# A nanobody against a yeast 4'-phosphopantetheinyl transferase domain

A lysine projects from a helix in the middle of this site, and the starting nanobody meets it with both hydrophobic side chains and the backbone of its CDR3 loop. It belongs to a 4'-phosphopantetheinyl transferase domain-containing protein from Saccharomycetales, and the sequence here may be just one domain of that protein.

Target: MTNHIILGIGTDLIRLSRFTKIIQKNGLSSNYISKFSKRILNEKFELIKFDNFKQKNDINMCSKILTSSWSSKEALFKTLDLKDQKLFNFNQWYKINDINGKPIINNLDYIQSYPNEQFLLTLSDDGDYLTSIVLRIKKV

Starting nanobody: QLQLVESGGGLVQAGGSLRLSCTASGSTIAMGWFRQGPGKEREFVAYINLKGGKKYYADSVKGRFTISRDNAKNTLYLQMNSLKSEDTAVYYCAAIPENSPDSLVWGKGTRVTVSS

A model of the two together, with the target as the first chain:
């Protein structure tokens, strides 16, 4: 019988307006926002989406992408062992959907090092608030 | 709704070659290939950013596999040379739709079996 054990749980609560204000203060096309987004967003799966909406001058979508990615990764960070927390970089992790359309969070290098671990992700929003919950599990 | 249809899978002897295709029903900003071998988790194979043409490969396939795109046919290709038994897997096409902010869309997969 295959069992799973829970290695950690993490949550994050954030305001969407926090990132909207950062974008509005600095300008969506600014060097600051370019560097900021590259630090948070994964180049392969997230930054491309952000830059696409940036080219369309869609501040709301750009803010939503930053907020959901940041919150998911903050929640994930809280599930990690101390050694992996010390090596943590936001842009090495990505939030995508699986084949069934459900959100997942992953890191290609992490999974190669820990092939029996898995992360479960869910998000919820209400008005200006967004929350993320991440469960780190291990197949034994 | 963006749909992806893979083709080109089959049985091939070790050292042989196959070319996989994936046709997208709509606009994408990036496309790639993942694979899932027997008893393994789905793993990254190759990826192309369509806005700059930048290509990425997993270390296990670098030098043997080539990803490319025919924009006129809206079709992604994976040329797989020098195939090994370890390359046996179901190969999945994946794409980032141009107008869907948080989605990665997946195909149903095409099976590649590499015999010794």

All structures and outcomes here are computed predictions, and none comes from an experiment. Numbering is sequential along each chain rather than by an antibody scheme, which makes that lysine target K49.

The target's helix also presents I48, N52, Q55 and K56. The loop just before it, with E43, K44 and F45, faces aromatic side chains of the nanobody, while the target's stretch from I96 to I99, mostly strand, lies against the end of CDR3. Each round makes its substitutions in the running best, which at first is the starting design.

## The aromatic face and the flanks of CDR3

Round 1 tests Y to I at position 47 with E to Q at position 98, and predicted binding is far weaker than that of the running best. Binder Y47 lies against target K44, F45 and I48 and hydrogen-bonds to the K44 backbone, while binder E98 bonds through its backbone to target N52. The variant cannot be placed reliably. I suspect the missing ring, since glutamine keeps the same backbone, but the two changes are not separated.

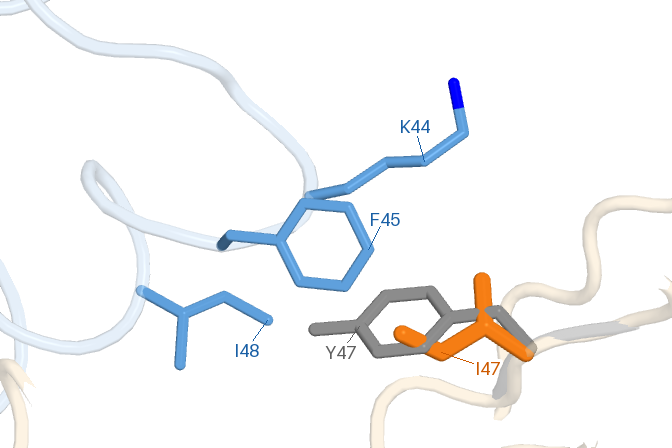
Y to I at position 47, overlaid on the earlier pose, with the old side chain gray, the new one orange, and target K44, F45 and I48 blue. Throughout, dashed lines are the polar contacts of just the one model drawn; some don't hold up in repeat predictions, and the text doesn't count them.

In round 2, the predicted effect of Y to D at position 47 with S to D at position 100 is a large reduction in binding. Aspartate lacks the tyrosine's broad packing surface, and the second change falls where the binder's backbone bonds to target K49. No dependable pose emerges, and either substitution could be responsible.

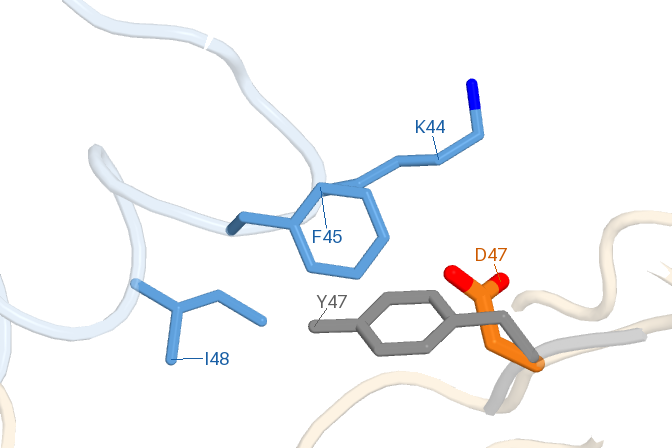
Y to D at position 47, overlaid on the earlier pose beside target K44, F45 and I48.

After round 3's L to N at position 104, the modelled interface is plausibly less stable. Binder L104 rests against target I96. The asparagine's placement is uncertain, but a polar amide is probably a poor partner for that hydrocarbon side chain.

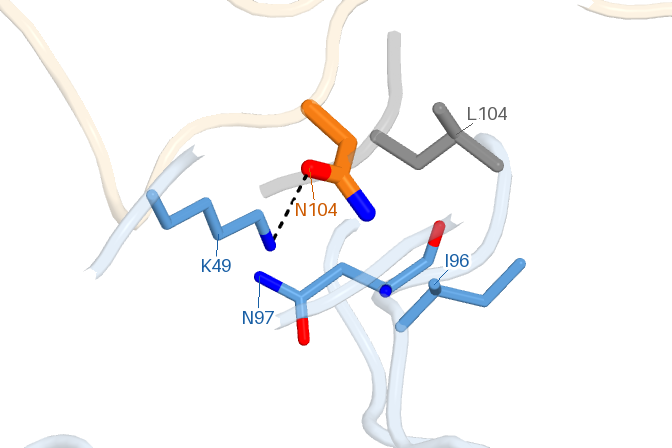
L to N at position 104, with target K49, I96 and N97.

Round 4's form, with Y to F at position 56 and L to I at position 104, is predicted to perform far worse than the running best. Binder Y56 hydrogen-bonds to target E43 and leans on target K44. Phenylalanine removes the bonding hydroxyl, and isoleucine changes the shape offered to target I96. Without a trustworthy pose, I cannot divide the cost between them.

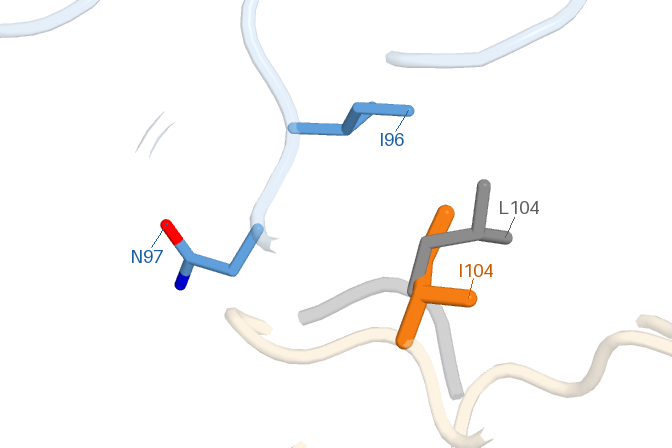
L to I at position 104, with target I96 and N97.

Applied alone in round 5, Y to N at position 56 is predicted to be very detrimental to binding. The model settles on no clear arrangement. Asparagine can form hydrogen bonds, but it is probably too short to reach target E43 and cover target K44 as the ring does.

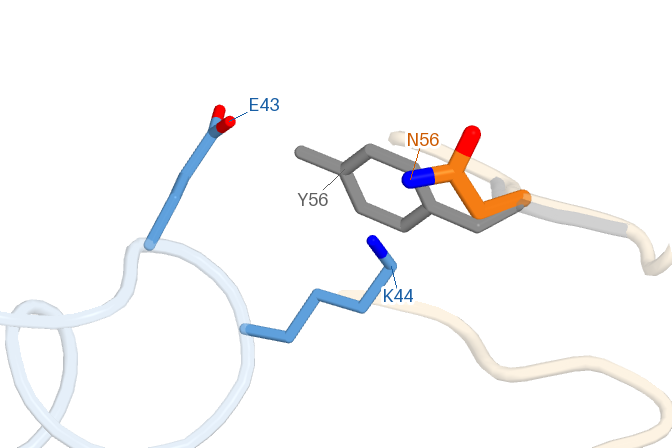
Y to N at position 56, overlaid on the earlier pose beside target E43 and K44.

Round 6 assesses Y to Q at position 56 with I to Y at position 96, and computed binding is much weaker than that of the running best. The ring against target K44 is gone, and binder I96, which touches target F45 and K49, becomes bulkier. Lost packing and crowding are both possible, but the pose is too uncertain to say. The starting design remains the running best.

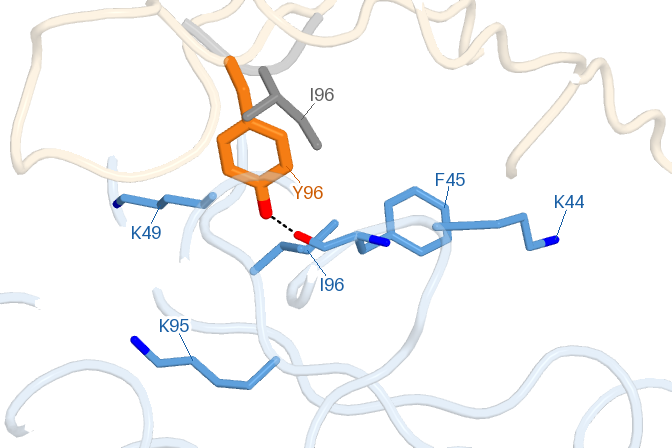
I to Y at binder position 96, with target K44, F45, K49, K95 and I96.

In round 7, the predicted effect of Y to W at position 56 is a large improvement. The hydrogen bond to target E43 disappears, and the indole lies across both target E43 and K44. Binder F44 also gains contact with target F45, while binder I29 leaves target K49. Charged side chains have hydrocarbon stems, and my reading is that covering them is worth more than the hydroxyl's bond. W56 is carried forward.

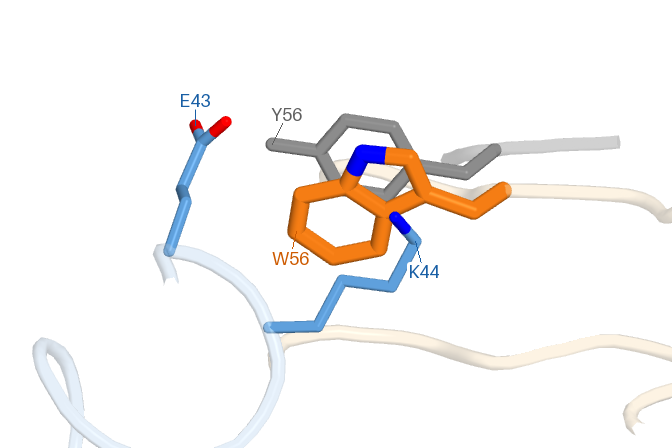
Y to W at position 56, with target E43 and K44.

## CDR3 between the helix and the strand

With round 8's S to G at position 103, the modelled interface is plausibly more stable. The serine only grazes the target around K49 and K95 to N97, and glycine makes little contact either. Next door, however, binder L104 gains a backbone hydrogen bond to target N97, although binder Y47 loses its bond to the target K44 backbone. Glycine's flexibility may let the loop settle against the strand. G103 is kept.

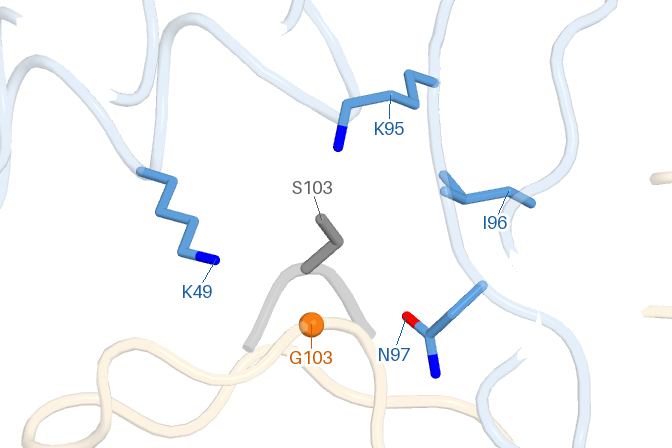
S to G at position 103, with target K49, K95, I96 and N97.

Round 9's form, with I to L at position 96 and P to D at position 101, is predicted to perform better than the running best. Binder residue 96 shifts its packing from target F45 to K49. The aspartate keeps the proline's backbone bond to target K49 and its contact with target M61, and binder K51 gains a hydrogen bond to target Q55. Neither substitution can be credited alone, and both go forward.

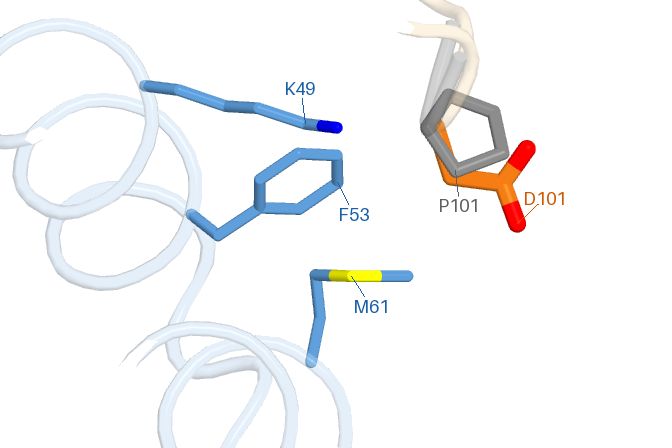
P to D at position 101, with target K49, F53 and M61.

In round 10, L to D at position 96 is predicted to be neutral for binding. Aspartate still lies against target K49 and adds a salt bridge to it. That lysine also gains contact with binder I29 and backbone bonds from binder P97 and S100, while losing the one from binder D101. The cost of stripping water from the charges may offset these gains. L96 stays.

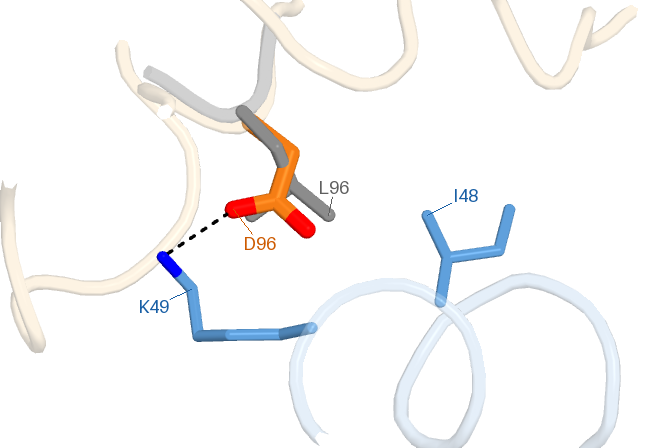
L to D at position 96, with target I48 and K49.

Round 11 examines L to E at position 104, and expected binding is weaker than that of the running best. Glutamate still touches target I96 and bonds to the backbone of target N97, but binder W106 loses its bond to the target D98 backbone. Together with the asparagine result, this suggests that position 104 prefers a nonpolar side chain.

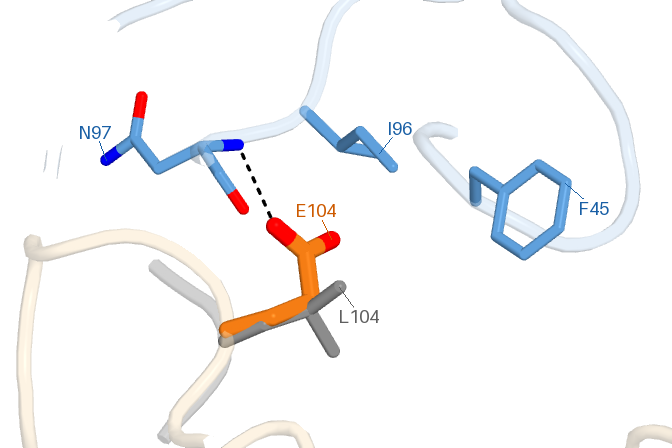
L to E at position 104, with target F45, I96 and N97.

## The charged side chains of the target's loop and helix

In round 12, the computed effect of W to Y at position 56 is a reduction in binding. In the running best, the tryptophan reaches target I48 as well as E43 and K44. Tyrosine touches the latter pair and restores the hydrogen bond to E43, but misses I48. Again, ring area appears to matter more than that bond.

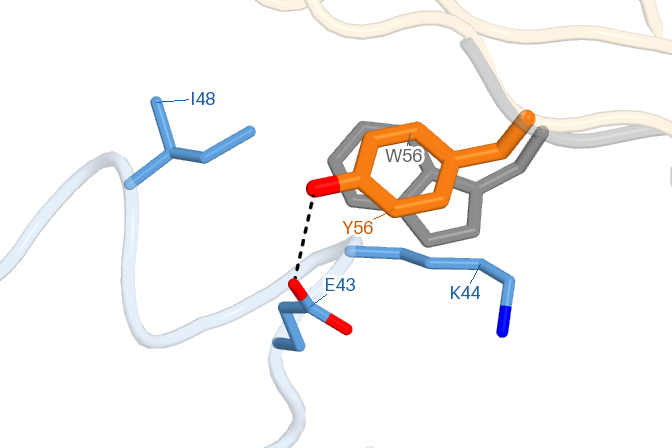
W to Y at position 56, with target E43, K44 and I48.

After round 13's D to R at position 102, the modelled interface is plausibly as stable as before. Binder D102 bonds to target K49 through its backbone, whereas arginine only brushes that lysine. Tolerance of a charge reversal suggests that this side chain faces solvent. The running best keeps D102.

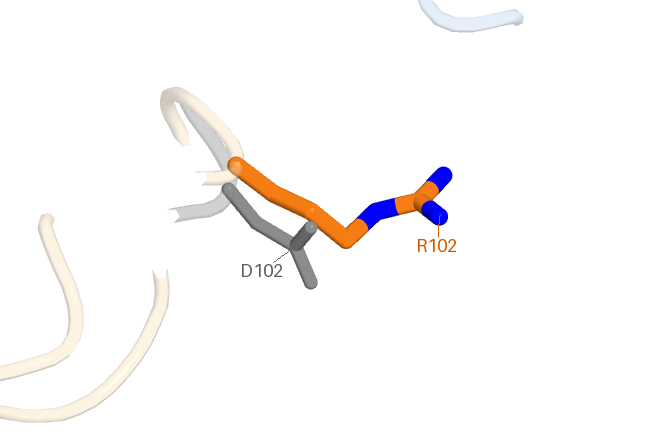
D to R at position 102, with no target residue near enough to be drawn.

Round 14's form, with W to K at position 56, is predicted to perform far worse than the running best. One might expect lysine to pair with target E43, but no reliable pose is found. A thin, flexible chain probably cannot replace the indole over target E43, K44 and I48, and K44 may also repel it.

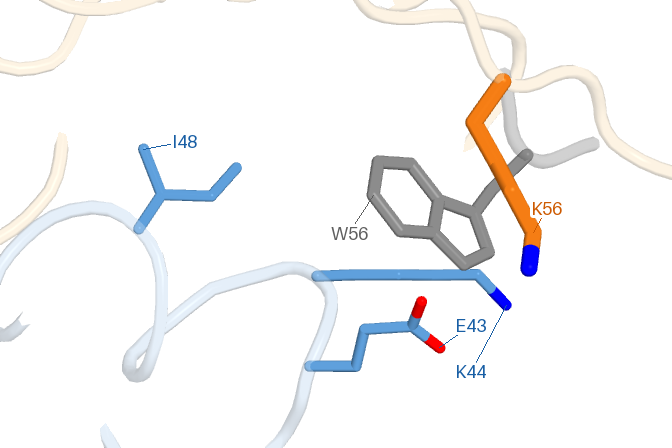
W to K at binder position 56, with target E43, K44 and I48.

In round 15, W to Q at position 56 is predicted to be highly detrimental. Glutamine scarcely reaches target E43 and K44, and the change spreads: binder A30, F34 and F44 lose their contacts with target I48, I96 and F45, respectively. New contacts from binder I29, R42 and Y47 apparently do not compensate. The tryptophan may help seat this whole face of the nanobody.

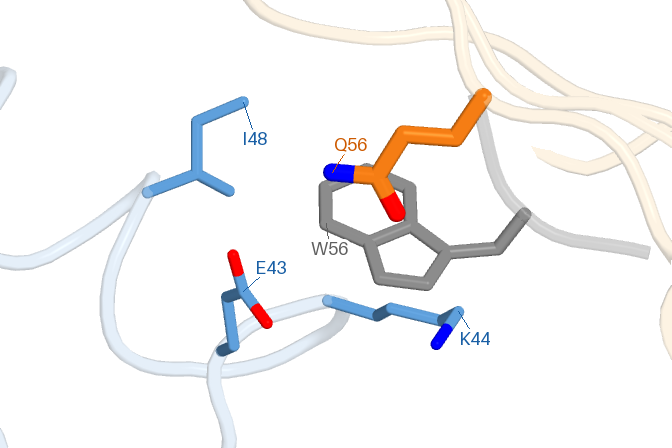
W to Q at position 56, with target E43, K44 and I48.

## The helix surface and the strand edge

Round 16 tests I to F at position 29, and predicted binding is far weaker than that of the running best. Binder I29 fits against target I48 and N52, a helical turn apart, while phenylalanine keeps only N52. Hydrogen bonds from binder E98 to target N52 and from binder N99 to target K56 also vanish. The larger ring may hold the neighbouring CDR3 off the helix.

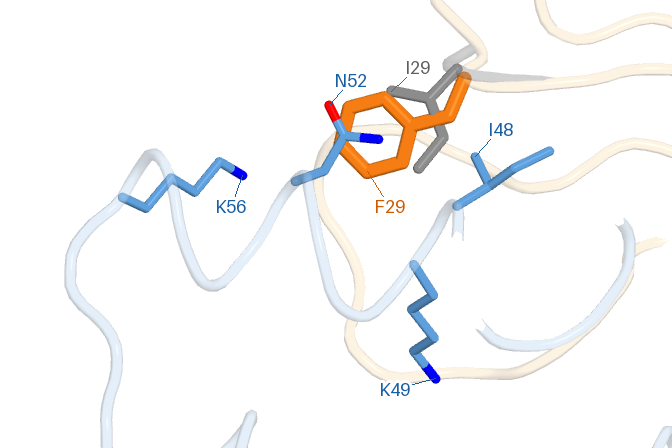
I to F at position 29, with target I48, K49, N52 and K56.

In round 17, the predicted effect of N to L at position 99 with G to Y at position 103 is a reduction in binding. Leucine gives up the asparagine's hydrogen bond to target K56. Tyrosine makes far more contact than glycine, bonding to target K95 and lying along K95, I96 and N97. The lost bond, the lost flexibility or both may outweigh that added surface.

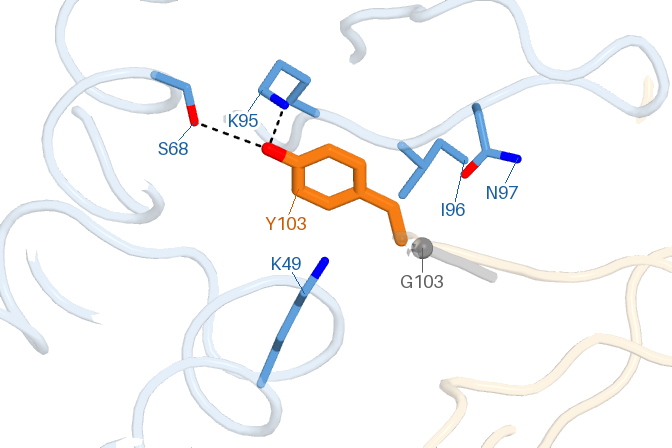
G to Y at position 103, with target K49, K95, I96 and N97.

After round 18's W to Q at position 56 with G to L at position 103, the modelled interface is plausibly much less stable. Glutamine trades the indole's packing for a hydrogen bond to target K44, and leucine adds contact with target K95, I96 and N97. Binder A30, F34 and Y47 lose packing, while binder I29, R42 and Y92 gain some. Glutamine alone is already very costly in round 15, so the leucine's own effect is unclear, beyond failing to rescue it.

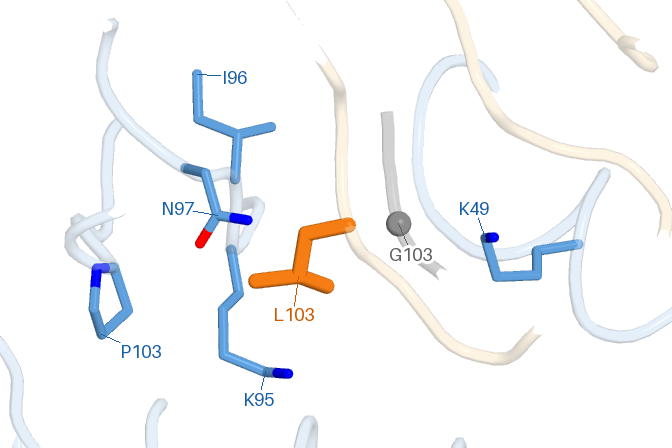
G to L at position 103, with target K49, K95, I96 and N97.

## The interface as a whole

The overall best is the round 9 design, which differs from the start by W56, L96, D101 and G103. It is predicted to bind far better than the starting nanobody, and its interface is modelled with confidence.

Final nanobody: QLQLVESGGGLVQAGGSLRLSCTASGSTIAMGWFRQGPGKEREFVAYINLKGGKKWYADSVKGRFTISRDNAKNTLYLQMNSLKSEDTAVYYCAALPENSDDGLVWGKGTRVTVSS

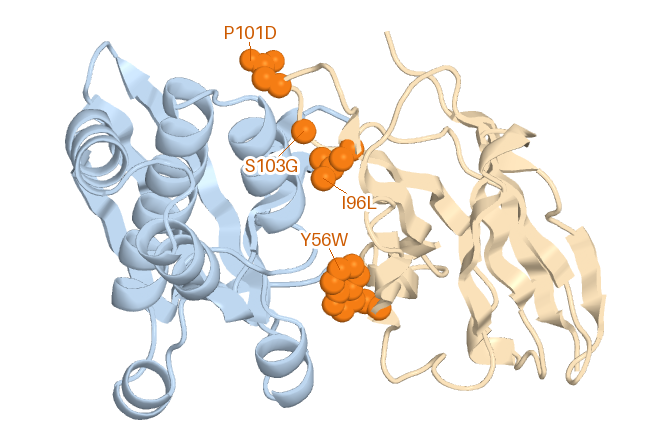
The final complex, with the target pale blue, the binder pale orange and the side chains that differ from the start as orange spheres.

Over the target's E43, K44, F45 and I48, the predictions favor a broad aromatic surface. Binder position 56 gives the clearest evidence: tryptophan beats tyrosine, while asparagine, glutamine and lysine fare very poorly. Binder F34, F44 and Y47 complete this face, with binder K54 forming a salt bridge to target E43. Y47 looks worth keeping, although it is only ever replaced alongside another residue.

Along the helix, they favor isoleucine over a bulky phenylalanine at binder position 29, in a design where binder K51, E98 and N99 supply hydrogen bonds. Target K49 is held by the backbone of binder residues 101 and 102 and by the side chain at 96, where leucine and aspartate do about equally well.

At the strand, they favor glycine at binder position 103 and leucine rather than a polar residue at 104, with binder W106 bonding to the target's backbone. Above all, they argue against trading a well-fitted aromatic or aliphatic side chain at 56 or 104 for one that offers a hydrogen bond or a charge.